A Nanobody Against a Legionella Arginine-Binding Protein

The target is an arginine-binding periplasmic protein from Legionella, possibly a single domain of it.

Target sequence: MKQFRTALLAFFLSLYLPSTYADIKVGTVFFDPPFVTSMNQGFDVELILLLCQKINTPCQLMPMDFNKLFPALDNGTIDLAIGGIVISEARLKKYIFTLPYMLSKGQFLISNKSTLQTLNDLAREKVGVLKGEQDSSVFANYLNQNFPGQFTIIDFDDIEDLVNALSTGNIAAAFIHESTALYWQQNGGGQFKLLGTPTIVGEGIAIMTLPQNNQLVQQLNAQLQAIEKDGSYLNLYQTYFGQEQ

The binder is a nanobody of 124 residues.

Starting sequence: QVQLVESGGGLVQTGDSLRLSCAASGRTSSIKNMGWFRQAPGKERELVAAIHLINGYPYYADFAKGRFTISRDNAKNMLYLRMSSLKPEDTAVYYCAAKLNVLLSLSPDEYDYWGQGTQVTVSS

Predicted structure:
């Protein structure tokens, strides 16, 4: 009688202690301002943390190189990826996305010492892009489709190596997110200026995942619409971009 | 250019169901979002439902949740609004609208093309 009651209580305590609660693993990048700044800060970082709070589920941020986000999703190391991720036709063959939360525009960035004045002046020059899935990228594909044979495209693992190559003259231009180009123009110590005007690249910036996570995507979509409607999204946007359209 | 033509409006009784259709033509590949709006006499035009064309995510105004269903047929360039459990307060002109940008806002000001509207009247 006593041993059976003691065993039943131990069994109940064992049932009460299992950790069934798992954080959402969110892959991001180490540094790609204004999306991701130092110490896991930036527009994308604050956005995903706000969304995770709104769906009442903790998120664990896992920074890596941009091109590593794709295999990390594929092998289950992360559940979601965020970090200036462009929706593209190629990516839609394998992945699903939340509603886009920002326009995706590409912008050329050049050294302030550069004598380049037009995009035609980049003929046969080296243009740097951020490395994407399987050493391909949405920006590289855009350049090949819209400027066929005009540039030598150089891939970089991270934005700091790309910007350093630009400042040392190893590349003539970078083709990156407009918001990142504006950041380096304003915060690059006077070393950089824009070339040409921004252009639409892909179908917007969104959170990326595998098709099996569709229910989580629907929860995130509901909260993206809610924060847009209640003004929280605009407040966050203005913090990082001001009154930009 | 994009042209939008609504159909399926009419007079129905409280509790009835009705399906609105919107045919899109022209440069439909430029459309990123489509929505249904309504306007009752003396009131502002208001969102009923919208759908993101790539993602497929539907948004519903609070009054539409659980009663209305937005859907699309991309092959036919058709947008639908199935309305059930209709009430007299659902009486309005219903407009189909198309949005060319991917931004989150569903304000009427964000919609670039509009149909002429179709009347829905719900009698008690």
């Amino acid at each position: 009688m006593k041993q059976f009651r003691t065993a039943l209580l131990a069994f109940f305590l064992s049932l009460y202690l299992p950790s069934t609660y798992a954080d959402i693993k969110v892959g991001t990048v180490f540094f790609d301002p204004p999306f991701v700044t130092s110490m896991n800060q930036g527009f994308d970082v604050e956005l995903i943390l706000l969304l995770c709070q709104k769906i009442n589920t903790p998120c664990q941020l896992m920074p890596m190189d941009f091109n590593k986000l794709f295999p990390a999703l594929d092998n289950g190391t992360i559940d979601l990826a965020i970090g200036g991720i462009v929706i593209s036709e190629a990516r839609l063959k394998k992945y699903i996305f939340t509603l886009p939360y920002m326009l995706s525009k590409g912008q050329f960035l050049i050294s302030n010492k550069s004598t380049l004045q037009t995009l035609n002046d980049l003929a046969r020059e080296k243009v740097g892009v951020l490395k994407g899935e399987q050493d391909s990228s949405v920006f590289a594909n855009y350049l090949n489709q819209n400027f066929p044979g005009q540039f030598t495209i150089i891939d970089f693992d991270d934005i700091e190596d790309l910007v350093n190559a630009l400042s040392t003259g190893n590349i003539a231009a970078a083709f990156i997110h407009e918001s990142t180009a504006l950041y380096w123009q304003q915060n690059g110590g006077g070393q950089f200026k824009l070339l040409g005007t921004p252009t639409i690249v892909g179908e917007g910036i969104a959170i990326m995942t595998l098709p099996q996570n569709n229910q989580l995507v629907q929860q995130l979509n509901a909260q993206l619409q809610a924060i847009e409607k209640d003004g929280s999204y605009l407040n966050l946007y203005q913090t990082y971009f001001g009154q930009e359209q | 250019q994009v042209q939008l033509v609504e159909s399926g409006g009419g007079l129905v009784q409280t509790g009835d169901s009705l399906r609105l259709s919107c045919a899109a033509s022209g440069r439909t590949s430029s459309i990123k979002n489509m929505g249904w709006f309504r306007q009752a006499p003396g009131k502002e035009r208001e969102l009923v439902a919208a759908i993101h064309l790539i993602n497929g995510y539907p948004y519903y105004a609070d009054f539409a949740k659980g009663r209305f269903t937005i859907s699309r047929d991309n092959a036919k360039n058709m947008l639908y609004l199935r309305m059930s459990s209709l009430k007299p307060e659902d009486t309005a002109v219903y407009y189909c609208a198309a949005k060319l940008n991917v931004l989150l806002s569903l304000s009427p000001d964000e919609y670039d093309y509009w149909g002429q509207g179709t009347q829905v009247t719900v009698s008690s």

Numbering runs sequentially along each chain and follows no antibody scheme. The site centres on a target loop from Phe97 to Leu103, together with loop residues Ile87, Glu203 and Gly204 and helical residues Leu92, Gln218, Asn221, Ala222 and Gln225. The nanobody meets it with three binding loops: CDR1 supplies Lys32, CDR2 supplies His52, Ile54, Asn55, Tyr57 and Tyr59, and CDR3 supplies Val102, Leu103 and Leu104.

All structures and outcomes here come from computation, and none from experiment. Each variant changes the nanobody and is compared with the parent sequence, the best design so far, which gives way only to a variant predicted to be better.

Q: Does changing lysine 32 to isoleucine and tyrosine 57 to leucine hurt predicted binding?

A: Yes, it hurts predicted binding badly. In the parent, Lys32 forms a salt bridge with target Glu203, while Tyr57 rests against target Leu99, Asn221 and Ala222. The variant cannot be placed on the target with confidence. It gives up both a positive charge and a broad ring, and either loss could be responsible.

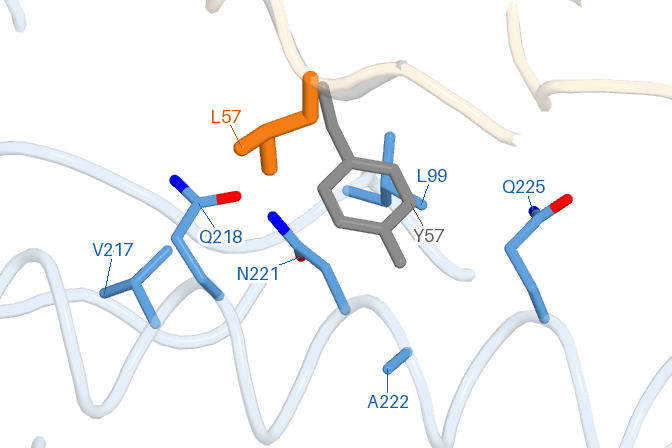
Tyrosine 57 to leucine, overlaid on the parent's pose near target Leu99, Asn221 and Ala222, with the old side chain gray, the new one orange and target residues blue. Here and below, any dashes link polar atoms that lie close in one sampled model; the description keeps to bonds found in a majority of the models.

Q: Claim: with histidine 52 to arginine and serine 105 to threonine, the variant and the parent sequence are predicted to bind about equally. True or false?

A: False; the variant is predicted to bind far worse. The parent's His52 lies against target Leu99 and Pro100, and Ser105 only grazes target Glu228. No reliable binding position emerges. A long, charged arginine may suit that nonpolar patch poorly, though the threonine could also contribute.

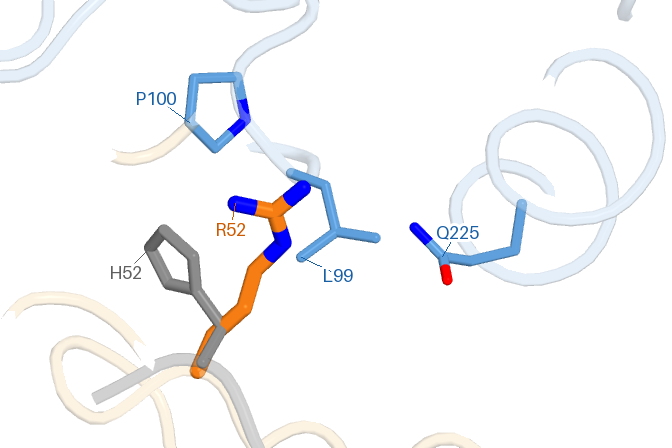
Histidine 52 to arginine, overlaid on the parent's pose near target Leu99 and Pro100.

Q: If you can, please tell me: with histidine 52 to phenylalanine and leucine 106 to arginine, is the nanobody predicted to become less sticky?

A: Yes, far less sticky in the prediction. The nanobody shifts, and Phe52 meets target Ile87 and Pro100, leaving Leu99. Where Leu106 brushed target Gln225, Arg106 pairs with target Glu228 and leans on Lys229. Nanobody Asp62 also gains a salt bridge to that lysine. But nanobody Asn55 loses its contact with target Leu99 and its hydrogen bonds to Asn221 and the Phe97 backbone. The new charge pairs apparently cannot make up for the displacement.

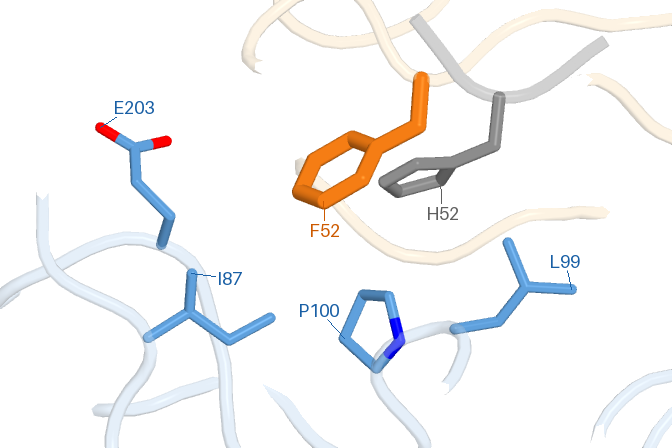
Histidine 52 to phenylalanine, with target Ile87, Leu99 and Pro100.

Q: Do isoleucine 54 to valine and leucine 103 to phenylalanine hurt predicted binding?

A: Yes, predicted binding suffers greatly. In the parent, Ile54 touches target Leu92 and Glu203, and the nanobody's Leu103 meets the target's own Leu103. The variant's placement is uncertain. Both positions stay hydrophobic, which suggests that shape matters at one or both.

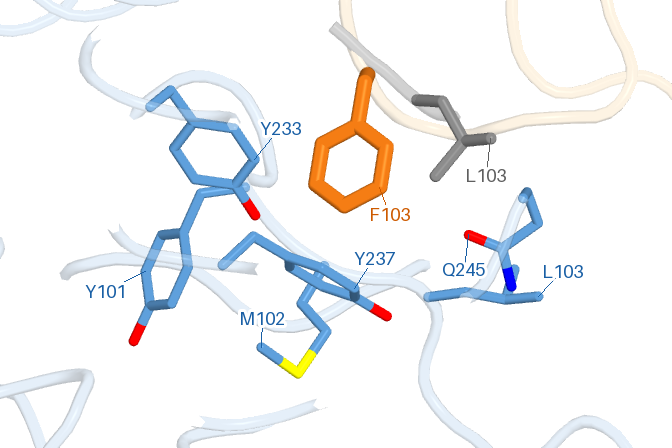
Leucine 103 to phenylalanine, with target Tyr101, Met102 and Leu103.

Q: Claim: the valine 102 to alanine variant matches the parent sequence in predicted binding. True or false?

A: False; its predicted binding is much weaker. Val102 spans target Pro100 and Leu103, whereas alanine reaches only Pro100. Over in CDR2, Asn55 also lets go of target Leu99 and Asn221. Valine's two methyl groups probably fill space that helps seat the whole nanobody.

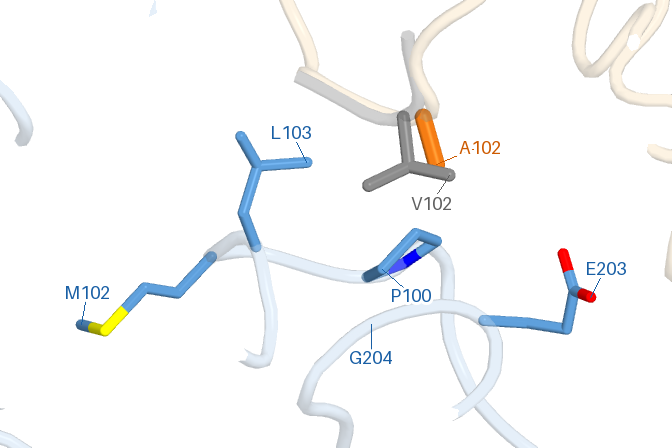
Valine 102 to alanine, with target Pro100, Leu103 and Glu203.

Q: With histidine 52 to tyrosine and tyrosine 57 to asparagine, is the nanobody expected to become less sticky?

A: Yes, it is expected to be much less sticky. Both original rings lie against target Leu99, and the variant has no dependable pose. Enlarging one ring while removing the other may spoil the fit around that leucine, but the two effects cannot be separated.

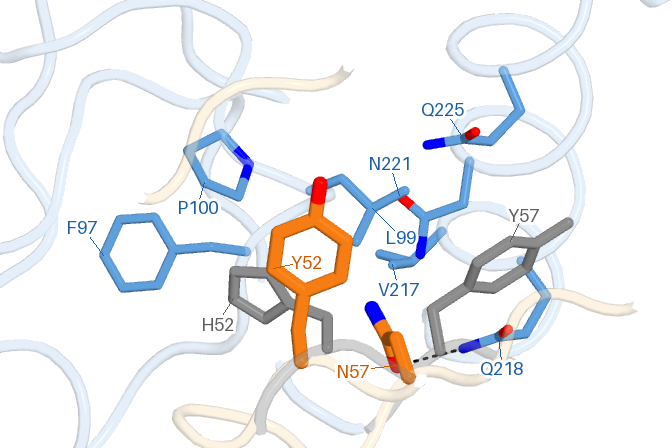
Histidine 52 to tyrosine and tyrosine 57 to asparagine, with target Leu99, Pro100 and Asn221.

Q: Does changing lysine 32 to tyrosine and serine 105 to asparagine hurt modelled binding?

A: Yes, modelled binding drops steeply, and no convincing complex forms. Tyrosine cannot reproduce the lysine's salt bridge to target Glu203. Since Ser105 hardly touches the target, the missing charge is the likelier cause, although neither replacement of Lys32 comes alone.

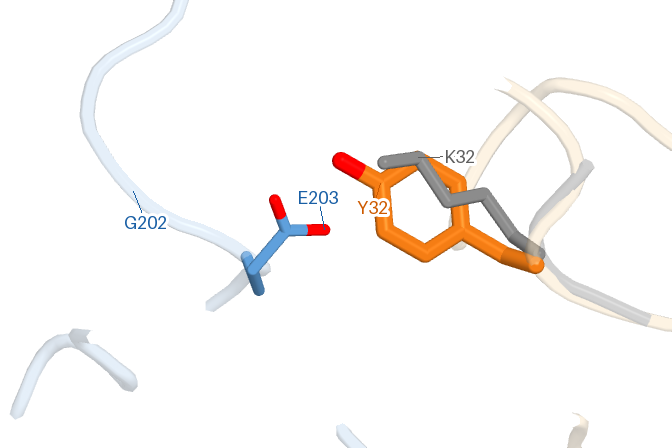
Lysine 32 to tyrosine, overlaid on the parent's pose near target Gly202 and Glu203.

Q: Claim: tyrosine 57 to glutamate with tyrosine 59 to histidine leaves predicted binding about the same. True or false?

A: False; it is predicted to be far worse. Both tyrosines lie along a target helix, Tyr57 at Asn221 and Ala222, and Tyr59 against Gln225 with a hydrogen bond to Lys229. Where the variant sits is unclear. Glutamate may be a poor neighbour for target Leu99, and the shorter histidine may not reach the lysine.

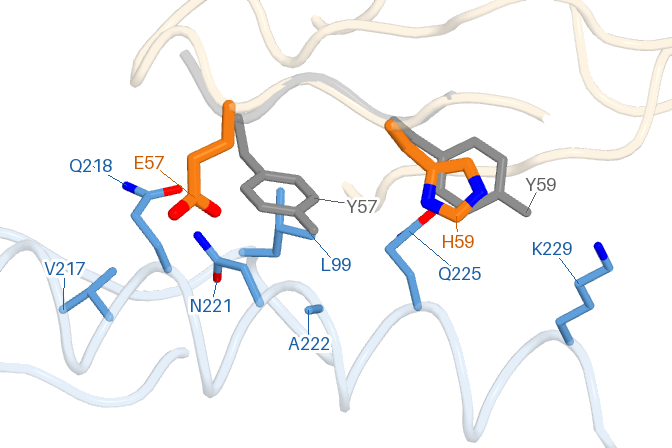
Tyrosine 57 to glutamate and tyrosine 59 to histidine, overlaid on the parent's pose near target Leu99, Gln225 and Lys229.

Q: Please tell me, if you can: do asparagine 55 to valine and asparagine 101 to serine make the nanobody less sticky in the prediction?

A: No, it is predicted to become stickier. Val55 gives up the hydrogen bonds to target Phe97 and Asn221 and nestles against Thr98 and Leu99. Ser101 skims target Leu103, where the asparagine had no steady contact. Nanobody Val102 trades target Leu103 for Glu203, and nanobody Leu103 gains target Tyr101 and Met102, while Ile54 leaves target Leu92 and Leu104 leaves target Tyr101. Nonpolar packing may serve better than hydrogen bonds at position 55, though neither change can take sole credit. Both enter the parent sequence.

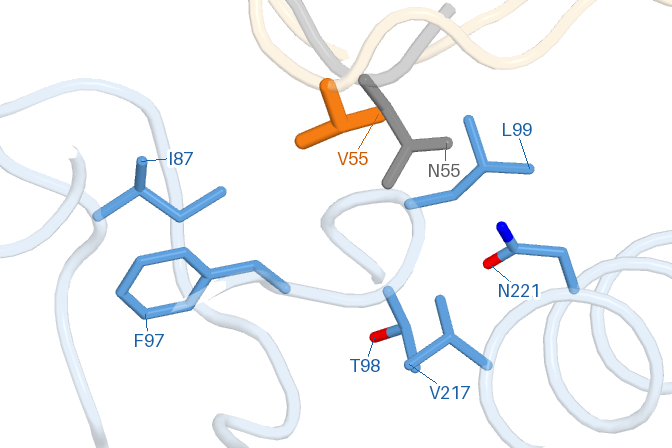
Asparagine 55 to valine, with target Phe97, Thr98, Leu99 and Asn221.

Q: Does leucine 103 to valine hurt predicted binding?

A: Yes, predicted binding weakens. The nanobody's leucine covers the target loop from Pro100 to Leu103, while valine makes no lasting contact. Nanobody Val102 swings from target Glu203 back to Leu103, and Leu104 picks up target Leu224 and a backbone hydrogen bond to Gln225, but these adjustments seem insufficient. Valine is probably too short.

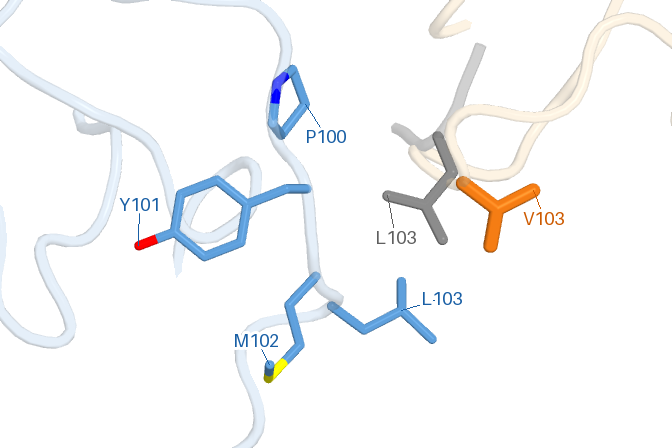
Leucine 103 to valine, with target Pro100, Tyr101, Met102 and Leu103.

Q: Claim: the tyrosine 57 to asparagine variant and the parent sequence bind about equally in the model. True or false?

A: False; modelled binding is far worse. Tyr57 presses against target Leu99 and Asn221, whereas asparagine merely brushes target Asn214, Val217, Gln218 and Asn221. This change stands alone, and it suggests that a broad ring is needed to bridge loop and helix, consistent with the earlier paired changes here.

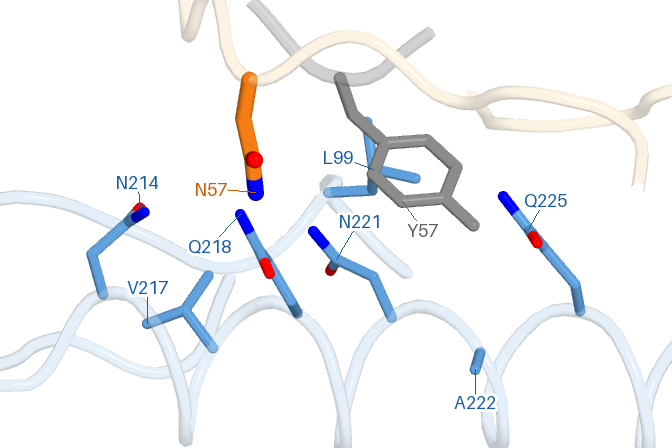
Tyrosine 57 to asparagine, with target Leu99, Gln218 and Asn221.

Q: With valine 55 to threonine, is the nanobody predicted to become less sticky?

A: Yes, less sticky by prediction. Threonine has nearly valine's shape, with a hydroxyl replacing one methyl. Firm contact with target Thr98 and Leu99 fades to a light touch on those residues and Phe97, although nanobody Ile54 regains target Leu92. This spot appears to prefer a nonpolar surface.

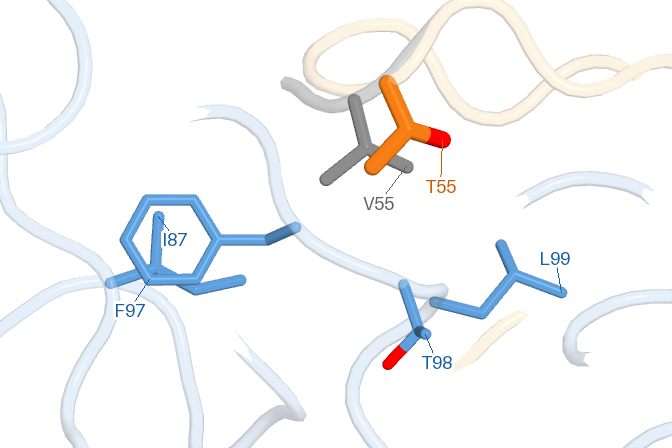
Valine 55 to threonine, with target Phe97, Thr98 and Leu99.

Q: Do isoleucine 54 to arginine and valine 102 to leucine hurt computed binding?

A: Yes, computed binding falls sharply. Both original residues touch target Glu203, and Val102 also rests on target Pro100. Arginine could in principle pair with the glutamate, but no trustworthy arrangement appears. Either longer side chain might crowd this corner.

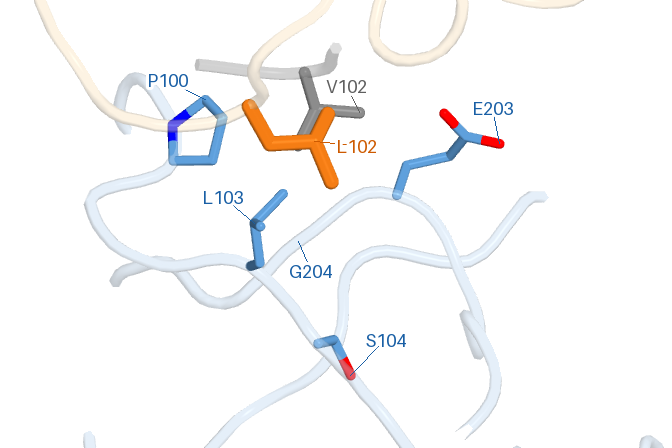
Valine 102 to leucine, with target Pro100, Leu103 and Glu203.

Q: Claim: valine 102 to glutamate makes little difference to predicted binding. True or false?

A: False; predicted binding is far poorer, with no settled pose. In valine's place, glutamate would bring a negative charge beside target Glu203 and the nonpolar Pro100. Repulsion is plausible, but the alanine and leucine variants suggest that size matters too.

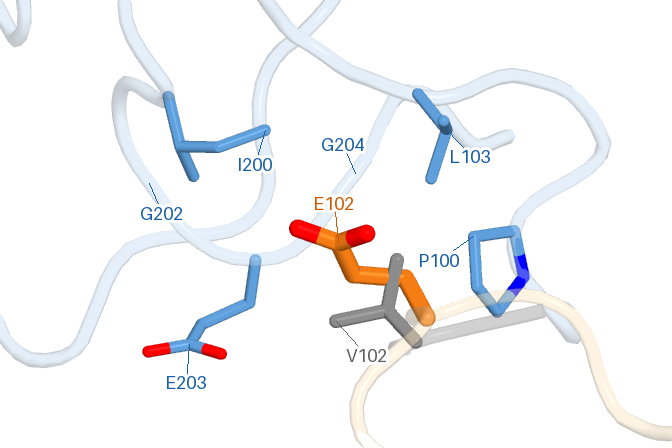
Valine 102 to glutamate, with target Pro100, Glu203 and Gly204.

Q: If you can, please tell me: does leucine 103 to phenylalanine, by itself, make the nanobody less sticky in the model?

A: Yes, far less sticky as modelled. Leucine fits along target Pro100 through Leu103, but with phenylalanine the nanobody cannot be positioned reliably. The rigid ring may be too bulky, so together with the valine result this points to a narrow size preference.

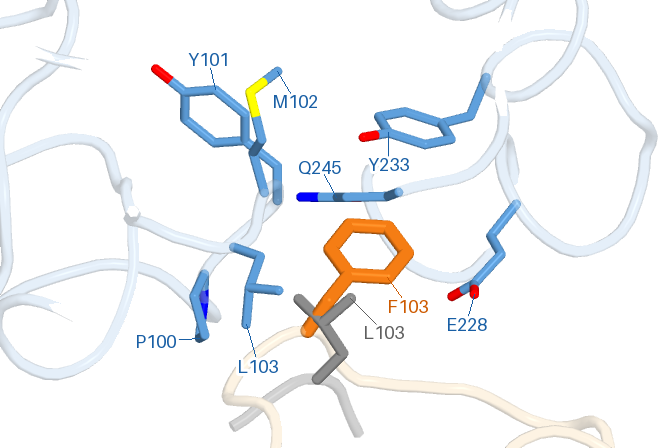
Leucine 103 to phenylalanine, with target Pro100, Tyr101, Met102 and Leu103.

Q: Does changing valine 55 to isoleucine and leucine 104 to arginine hurt predicted binding?

A: Yes, predicted binding is greatly reduced. Both original residues lean on target Leu99, and the variant yields no credible placement. Putting a charge against that leucine seems the harsher change, though isoleucine's extra carbon may also interfere.

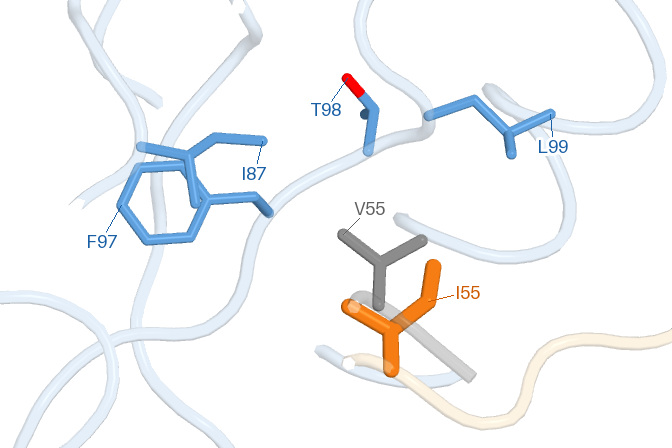
Valine 55 to isoleucine, overlaid on the parent's pose near target Thr98 and Leu99.

Q: Claim: the leucine 104 to phenylalanine variant and the parent sequence are predicted to bind about equally. True or false?

A: False; the variant is predicted to bind better. Phenylalanine keeps the contact with target Leu99 and extends to Gln225, although nanobody Leu103 loses target Tyr101. The ring probably helps by spanning loop and helix while keeping the surface nonpolar. This change is carried forward.

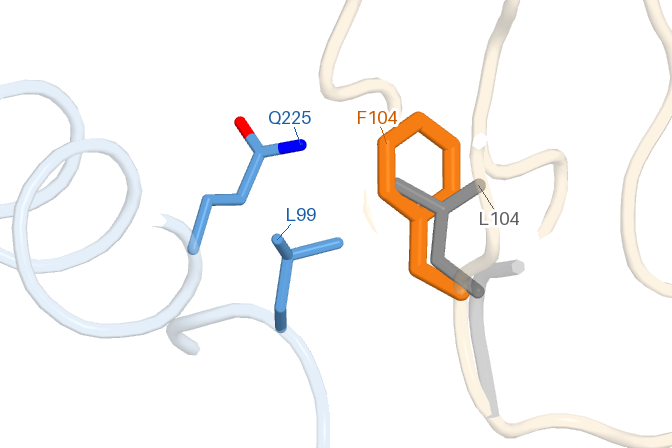
Leucine 104 to phenylalanine, with target Leu99 and Gln225.

The best design overall combines asparagine 55 to valine, asparagine 101 to serine and leucine 104 to phenylalanine. It is predicted to bind far better than the starting design, with a confidently modelled interface.

Final sequence: QVQLVESGGGLVQTGDSLRLSCAASGRTSSIKNMGWFRQAPGKERELVAAIHLIVGYPYYADFAKGRFTISRDNAKNMLYLRMSSLKPEDTAVYYCAAKLSVLFSLSPDEYDYWGQGTQVTVSS

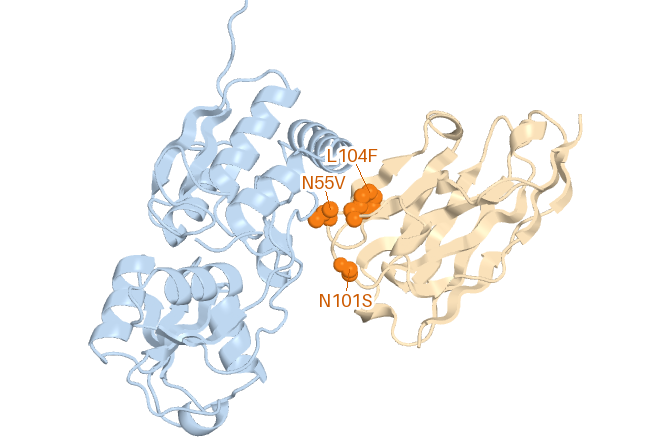
The whole final complex, with the target pale blue, the nanobody pale orange and the changed side chains as orange spheres.

The predictions favor a binder that surrounds target Leu99 with close-fitting side chains. Nanobody His52 covers it along with Pro100, the small nonpolar Val55 lies against Phe97 to Leu99, and the rings of Tyr57 and Phe104 link it to the target helix at Asn221 and Gln225. In CDR3, they favor valine at 102, against target Pro100 and Glu203, and leucine at 103, against target Met102 and Leu103. Keeping His52, Ile54 and a positive Lys32 opposite target Glu203 also looks prudent, though that evidence comes only from paired changes.

The predictions discourage threonine at nanobody position 55, losing the ring at 57, shrinking or charging 102, and either shrinking or enlarging 103. More tentatively, they argue against charged side chains beside target Leu99 and against new salt bridges that come with a shift away from the central fit.